User: The target is a DUF3168 domain-containing protein from Nocardia.

Target sequence: MPRYPNVHEVLIALLSPIASTVKARRPAQPLPYNVVRRIGGNEDGITDRPVVRVDTYAATDERAEQLKEACRQRITESGGTLVGTILIDFAHEVSGGMDALASEPSDHRQSAVYQMSFRAS

Starting binder: SLKDRLKHLKILKAQQKTIMKKLRKKLKKAIKNGASKKAVRKLRKLMRRTGRDFKRAMKLVKKKIKKALA

Predicted starting complex, target first:
Amino acid sequence: MPRYPNVHEVLIALLSPIASTVKARRPAQPLPYNVVRRIGGNEDGITDRPVVRVDTYAATDERAEQLKEACRQRITESGGTLVGTILIDFAHEVSGGMDALASEPSDHRQSAVYQMSFRAS
Amino acid sequence: SLKDRLKHLKILKAQQKTIMKKLRKKLKKAIKNGASKKAVRKLRKLMRRTGRDFKRAMKLVKKKIKKALA
Repeated sequence: MPRYPNVHEVLIALLSPIASTVKARRPAQPLPYNVVRRIGGNEDGITDRPVVRVDTYAATDERAEQLKEACRQRITESGGTLVGTILIDFAHEVSGGMDALASEPSDHRQSAVYQMSFRAS
Repeated sequence: SLKDRLKHLKILKAQQKTIMKKLRKKLKKAIKNGASKKAVRKLRKLMRRTGRDFKRAMKLVKKKIKKALA
């Protein structure tokens, strides 16, 4: 069985310099923070190509947009780099910046969807 | 660093050589053994996609090397 990198661990490492990054939203999580979730993608026995959603939460819409843009830049520039020992083949944005429609009045959220590619070890 | 980027490129080239060789052998064996048209098409698609991914990854690393030298 091929072993693929865990995309959540890669994104946590990649995005932690920008803001706290977690796999699941927590009620008392201090702002700002990112939530990273694999929402799809397939592996083919050689390469895994996860589709991931990154939600950025902040105290204001402006701050959420700024942090989302910083995350986007960091993710899209990560192709052809190493995160720890993990080579990222490519990373690109699939769907860009949307206000979160989860309608949490006290939280400002920006969402984007990316696809990344990792070879099995 | 430039040294890290050159190491990445070397790793990618080695992976490309090894993996594509294995896939070519698998395709040749599948054809020899009379695998279905569907199985052969699936394996050819995998080979093309994997080859494309290697080219894309090496292009990105080479771009970063070029940027570091400028």

Expert: Every structure and binding outcome discussed here is a computational prediction, not a measurement.

User: Is p.His8Asn + p.Val61Ala deleterious to binding?

Expert: No, it is predicted to be neutral, so the starting binder remains the reference. Like histidine, Asn8 lies against target Thr81, Leu82 and Leu87, and it adds a hydrogen bond to the Gly80 backbone. The shorter Ala61 nearly loses Gly80, and binder Gln15 loses its hydrogen bond to target Arg119. Gains and losses may cancel.

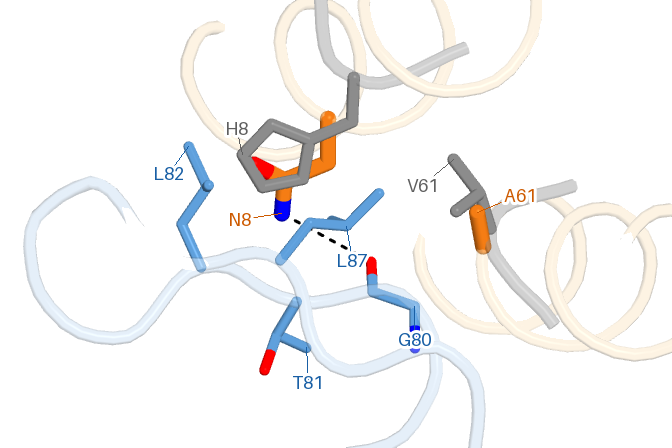
Edits p.His8Asn + p.Val61Ala near target Gly80, Thr81 and Leu87, with old side chains gray, new ones orange and target residues blue. Each close-up shows one of several predicted models, with close polar atoms joined by dashes; the description keeps to bonds found in a majority of the models.

User: Does p.Leu12Phe + p.Arg56Met + p.Leu60Phe improve complementarity at the interface?

Expert: Yes, predicted binding improves, and this becomes the reference. In the first helix, Leu12 only grazed the target, whereas Phe12 rests on its Gly80, Leu87, Ile88 and Asp89. In the second, Met56 keeps target Phe90, and Phe60 keeps Gly79 and Phe90. Binder Gln16 and the Thr50 backbone replace Gln15 in hydrogen bonding to target Arg119. Flat rings plausibly suit this glycine-bearing surface, though no edit is isolated.

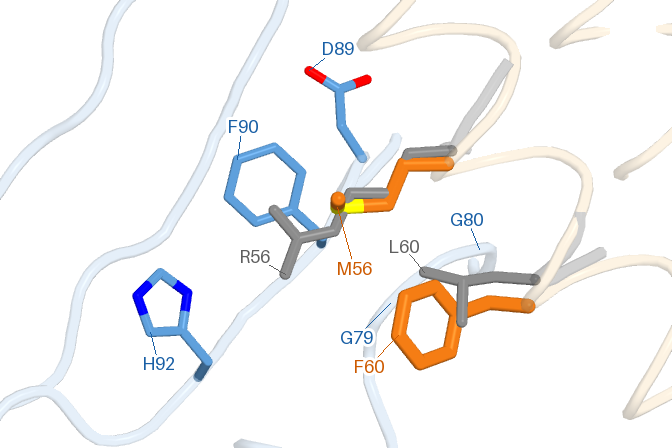
Edits p.Leu60Phe + p.Arg56Met near target Gly79 and Phe90.

User: If p.Gln15Trp + p.Val61Asn were built, would it beat the reference?

Expert: Probably not; it is predicted to fall far short. Trp15 keeps glutamine's contact with target Arg119 and adds Ile46, but polar Asn61 hardly reaches Gly80. Binder His8, Ile11 and Phe12 lose target Thr81, Leu87 and Gly80, respectively, suggesting that the bulky indole may displace the first helix.

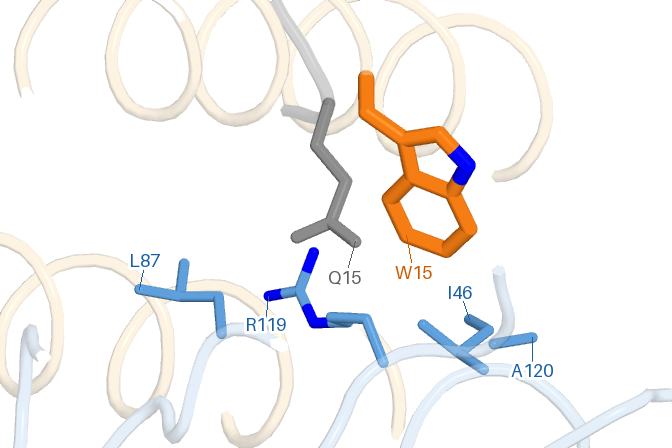
Edit p.Gln15Trp near target Ile46 and Arg119.

User: Sort p.Arg49Thr + p.Lys64Arg: stronger binder, weaker binder or no change?

Expert: Weaker, by prediction. Binder Arg49 lay against the target's own Arg49; threonine removes the like charge but also most of the contact. Arg64 keeps lysine's hydrogen bonds to the target's Glu77 and Gly79 backbone but leans on Glu77 instead of Thr81, and binder Phe12 loses Ile88. Lost packing may outweigh any relief of repulsion.

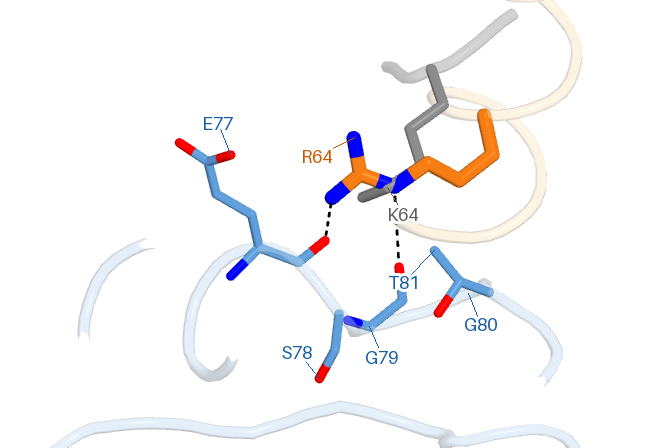
Edit p.Lys64Arg near target Glu77, Gly79 and Thr81.

User: Is binding lost with p.Leu46Tyr + p.Ala57Gly?

Expert: Yes, predicted binding declines sharply, with no reliable bound arrangement to inspect. Binder Leu46 sat against target Asp44 and Ile46, and Ala57 against Asp89. Tyrosine may be too large there, while glycine removes a methyl group and tends to destabilize helices.

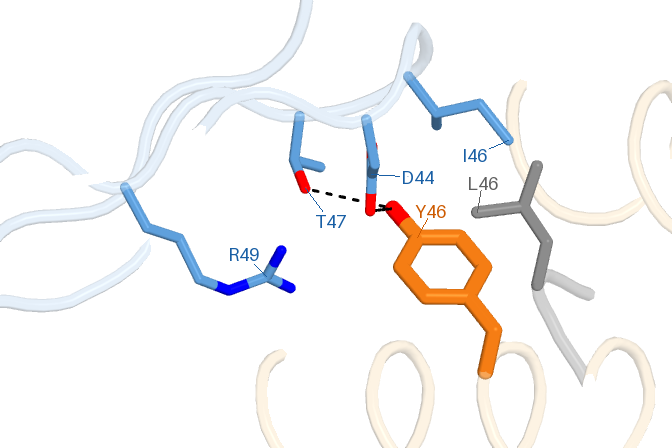
Edit p.Leu46Tyr near target Asp44 and Ile46.

User: Is p.Phe12Leu + p.Arg49Lys + p.Phe60Leu a poorer binder than the reference?

Expert: Yes, far poorer in the predictions. Leu12 holds only target Leu87, and the binder's Gln16 and Thr50 hydrogen bonds to Arg119 disappear. Lys49 and Leu60 keep their predecessors' partners, so position 12 is the likeliest cause.

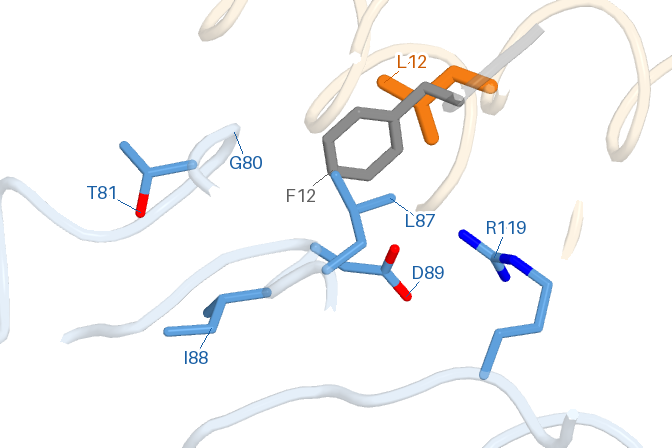
Edit p.Phe12Leu near target Gly80, Leu87, Ile88 and Asp89.

User: Is p.Arg5Tyr + p.Asp53Asn + p.Met56Asn deleterious?

Expert: No, it is computed to be neutral, and the reference stays. Binder Arg5 only brushed target Thr81, and tyrosine finds no stable partner. Asn53 trades the salt bridge with target Arg49 for hydrogen bonds to Arg49, Asp89 and Ser117, plus contact with Phe90, which may compensate. Asn56 still meets Phe90, so methionine seems dispensable.

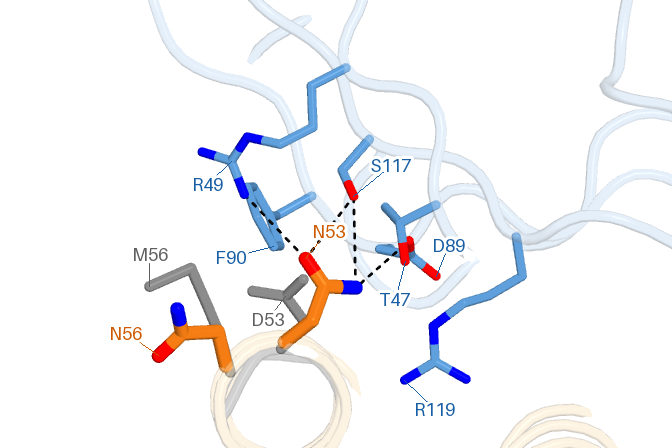
Edits p.Asp53Asn + p.Met56Asn near target Arg49, Asp89, Phe90 and Ser117.

User: Does p.Phe12Gly + p.Phe60Leu improve complementarity?

Expert: No, predicted binding worsens greatly. Leu60 still reaches target Gly79 and Phe90, but Gly12 retains only a faint touch on Leu87. Binder Ile11 and Gln15 also lose Leu87 and Arg119, as though the ring at 12 had seated this stretch of helix.

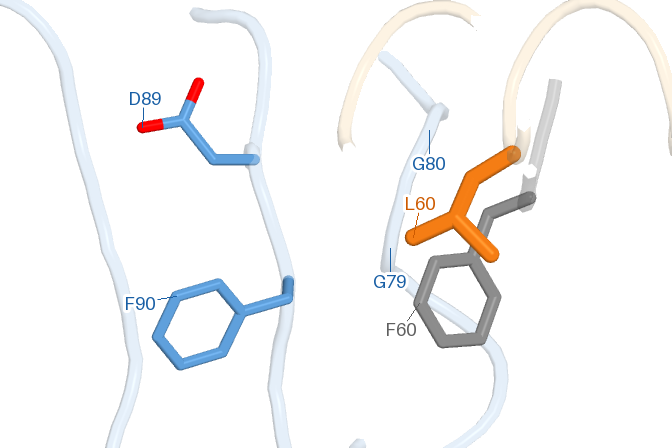
Edit p.Phe60Leu near target Gly79 and Phe90.

User: Would p.Thr50Trp + p.Phe60Ser beat the reference if built?

Expert: Probably not; it should fall far short, and the prediction settles on no trustworthy complex. Binder Thr50 offered its backbone to target Arg119, an approach tryptophan might obstruct. Small, polar serine is unlikely to cover target Gly79 and Phe90 as Phe60 did.

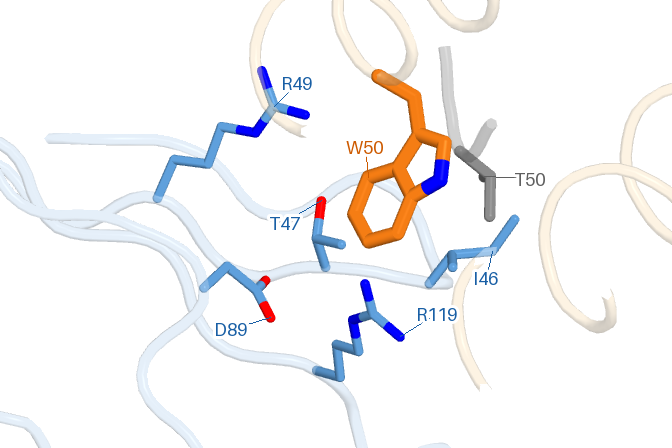
Edit p.Thr50Trp near target Ile46, Thr47 and Arg119.

User: Where does p.Ile19Phe + p.Leu23Met + p.Arg49Glu belong: stronger, weaker or unchanged?

Expert: Much weaker, as modelled, with its placement uncertain. Binder Ile19 and Leu23 both met target Ile46, and Ile19 also Arg119; reshaping them may spoil that fit. Glutamate should in principle attract target Arg49, but it does not rescue this combination.

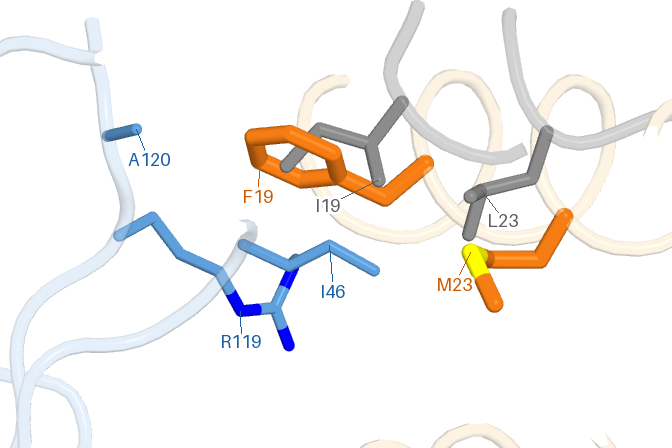
Edits p.Ile19Phe + p.Leu23Met near target Ile46 and Arg119.

User: Is binding lost with p.Phe12Leu + p.Leu46Val?

Expert: Yes, it is predicted to drop steeply. Leu12 again keeps only target Leu87, while the shorter Val46 retains Asp44 but loses Ile46. Binder Gln15 and Gln16 release target Arg119. Both edits shrink hydrophobic contacts, so both may contribute.

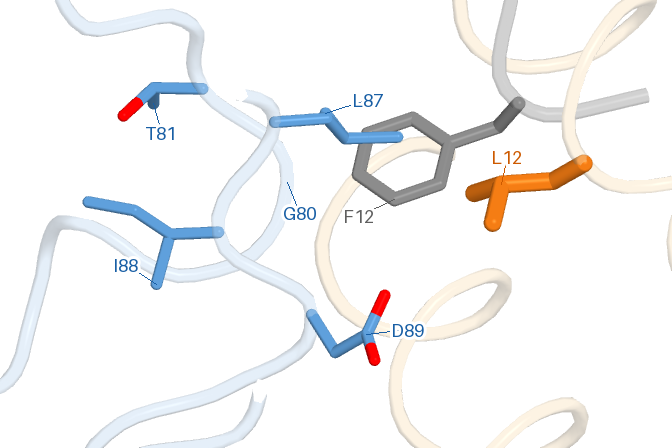
Edit p.Phe12Leu near target Gly80, Leu87 and Ile88.

User: Is p.His8Asn + p.Ile11Ala a poorer binder than the reference?

Expert: No, it is predicted to be better and becomes the reference. Asn8 keeps target Thr81 but gives up histidine's contact with Leu82, and Ala11 meets Leu87 as isoleucine did. These contacts do not explain the gain. Smaller side chains might let the helix settle more comfortably, though Asn8 brought no net benefit when paired with Ala61.

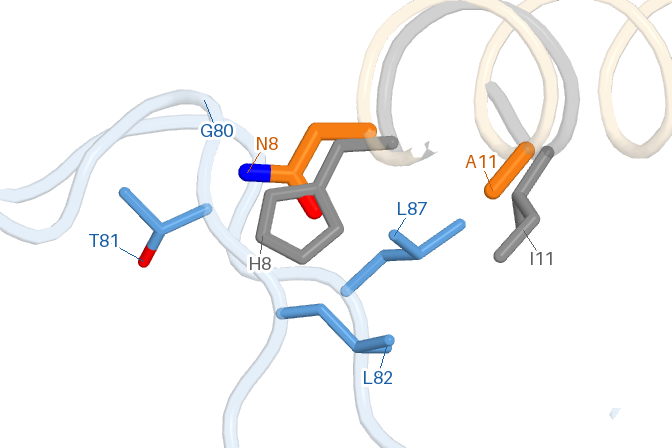
Edits p.His8Asn + p.Ile11Ala near target Thr81, Leu82 and Leu87.

User: Is p.Phe12His + p.Leu46Arg + p.Asp53Leu deleterious?

Expert: Yes, strongly so in the predictions. The smaller, more polar His12 keeps target Gly80 and Leu87 but loses Ile88 and Asp89. Binder Arg46 keeps target Ile46 but loses Asp44, forming no salt bridge. Leu53 gives up the salt bridge to target Arg49 for packing on Thr47 and Phe90, probably a poor trade on this partly charged surface.

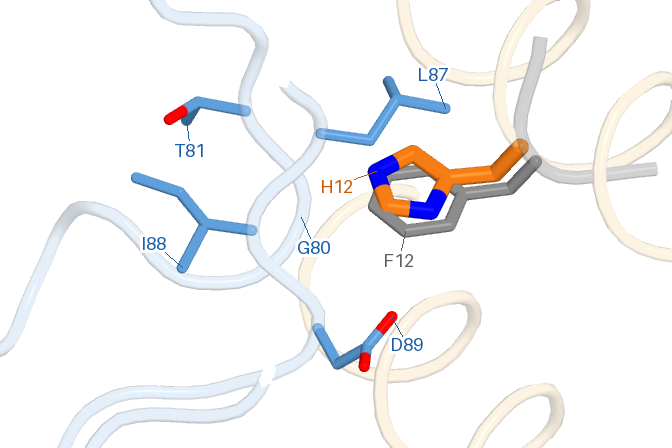
Edit p.Phe12His near target Gly80, Leu87, Ile88 and Asp89.

User: Does p.Lys7Tyr + p.Gln15Ala + p.Thr50Ile improve complementarity?

Expert: No, computed binding is far worse, and no dependable docking emerges. Binder Lys7 had no lasting target contact, so suspicion falls on the other edits. Alanine shortens the side chain that spanned target Leu87 and Arg119, and isoleucine adds hydrophobic bulk where the binder backbone bonded to Arg119.

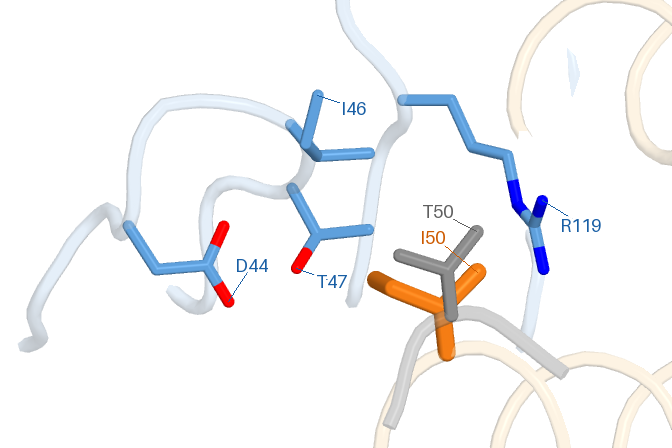
Edit p.Thr50Ile near target Ile46 and Arg119.

User: If built, would p.Phe12Leu + p.Gln15Ala + p.Val61Ala beat the reference?

Expert: Probably not; it is expected to trail badly, and its position on the target is unresolved. The edits trim side chains that covered target Gly80, Leu87 and Arg119. Ala61 appeared in a neutral variant earlier, which points more toward positions 12 and 15.

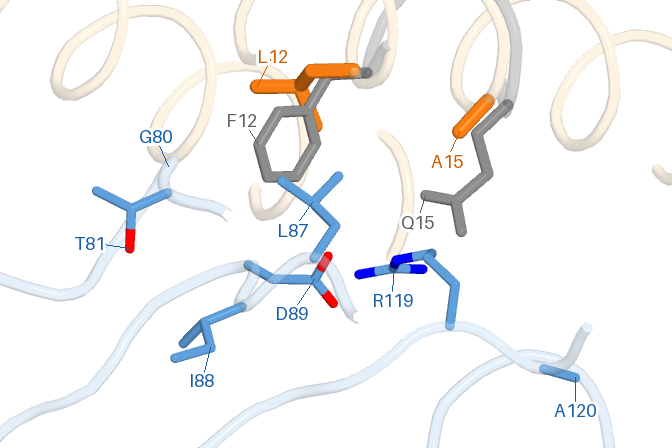
Edits p.Phe12Leu + p.Gln15Ala near target Gly80, Leu87 and Arg119.

User: Sort p.Ala57Gly + p.Lys67Arg: stronger, weaker or no change?

Expert: A much weaker predicted binder. Arg67 gains a salt bridge to target Glu77 where lysine had no steady partner, but Gly57 only skims Gly80 and Asp89. Both variants with Gly57 fare badly, suggesting that alanine matters for its packing on Asp89, its helix preference or both.

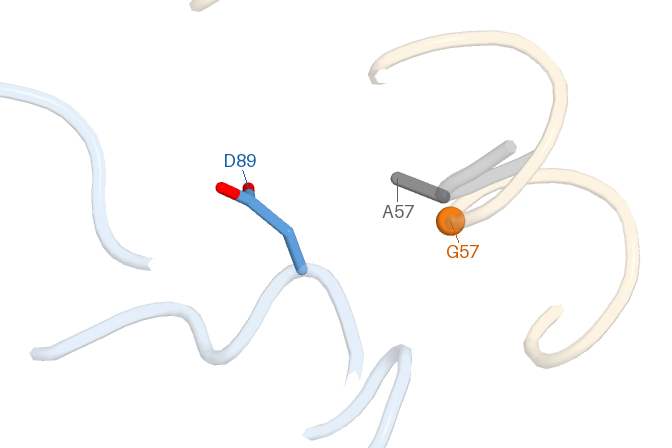
Edit p.Ala57Gly near target Asp89.

User: Is binding lost with p.Phe12Leu + p.Gln16Phe + p.Phe54Tyr?

Expert: Yes, predicted binding falls heavily. Leu12 meets target Leu87 and Arg119 but abandons Gly80, Ile88 and Asp89, and Phe16 cannot make glutamine's hydrogen bond to Arg119. Tyr54 lies more fully on Arg119 than phenylalanine did, yet binder Asn8 loses Thr81, and Ala11 and Gln15 lose Leu87. The first helix appears to loosen.

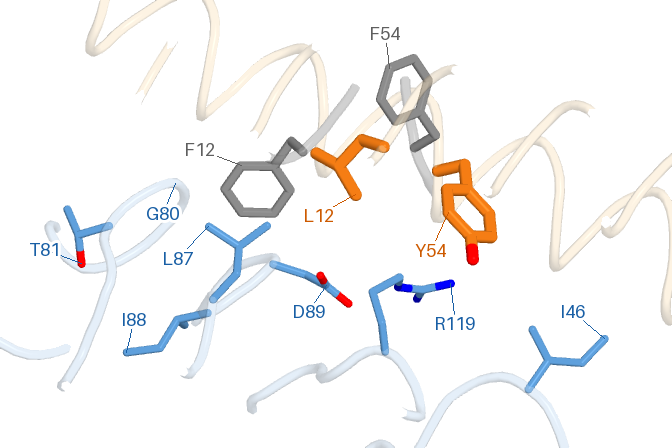
Edits p.Phe12Leu + p.Phe54Tyr near target Leu87, Asp89 and Arg119.

User: Which design is best overall?

Expert: The one carrying p.His8Asn + p.Ile11Ala + p.Leu12Phe + p.Arg56Met + p.Leu60Phe. It is predicted to bind far better than the start, with a confidently modelled interface.

Final binder: SLKDRLKNLKAFKAQQKTIMKKLRKKLKKAIKNGASKKAVRKLRKLMRRTGRDFKMAMKFVKKKIKKALA

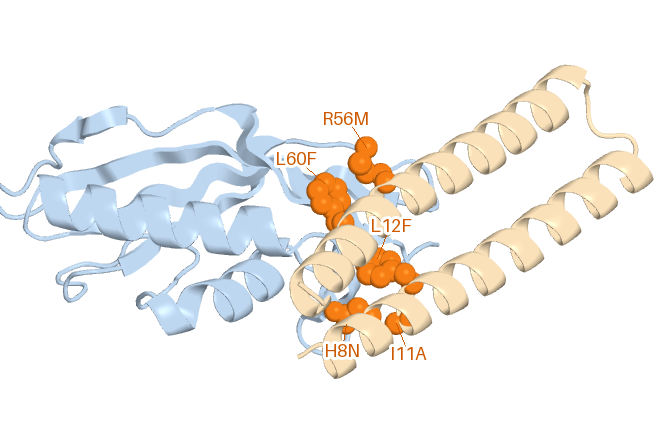
The final complex, with the target pale blue, the binder pale orange and side chains that differ from the start as orange spheres.

User: What does this target want from a binder?

Expert: The predictions favor phenylalanine at binder position 12, covering target Gly80 and Leu87 through Asp89. Every variant replacing it fares far worse, though always alongside other edits. They also favor compact residues at 8 and 11, Phe60 against target Gly79 and Phe90, and Ala57 against Asp89.

Binder Ile19, Leu23 and Leu46 supply aliphatic packing around target Ile46, while Gln15, Gln16 and the Thr50 backbone engage target Arg119. Position 53 seems to need a polar partner for target Arg49, either aspartate or asparagine, whereas 56 accepts methionine or asparagine. Binder Arg49 and Lys64 are best kept, despite the former's like-charged neighbor.

The predictions disfavor combinations that shrink 12 or 60, put glycine at 57, replace Gln15 with alanine or tryptophan, or add bulk at 19, 46 or 50.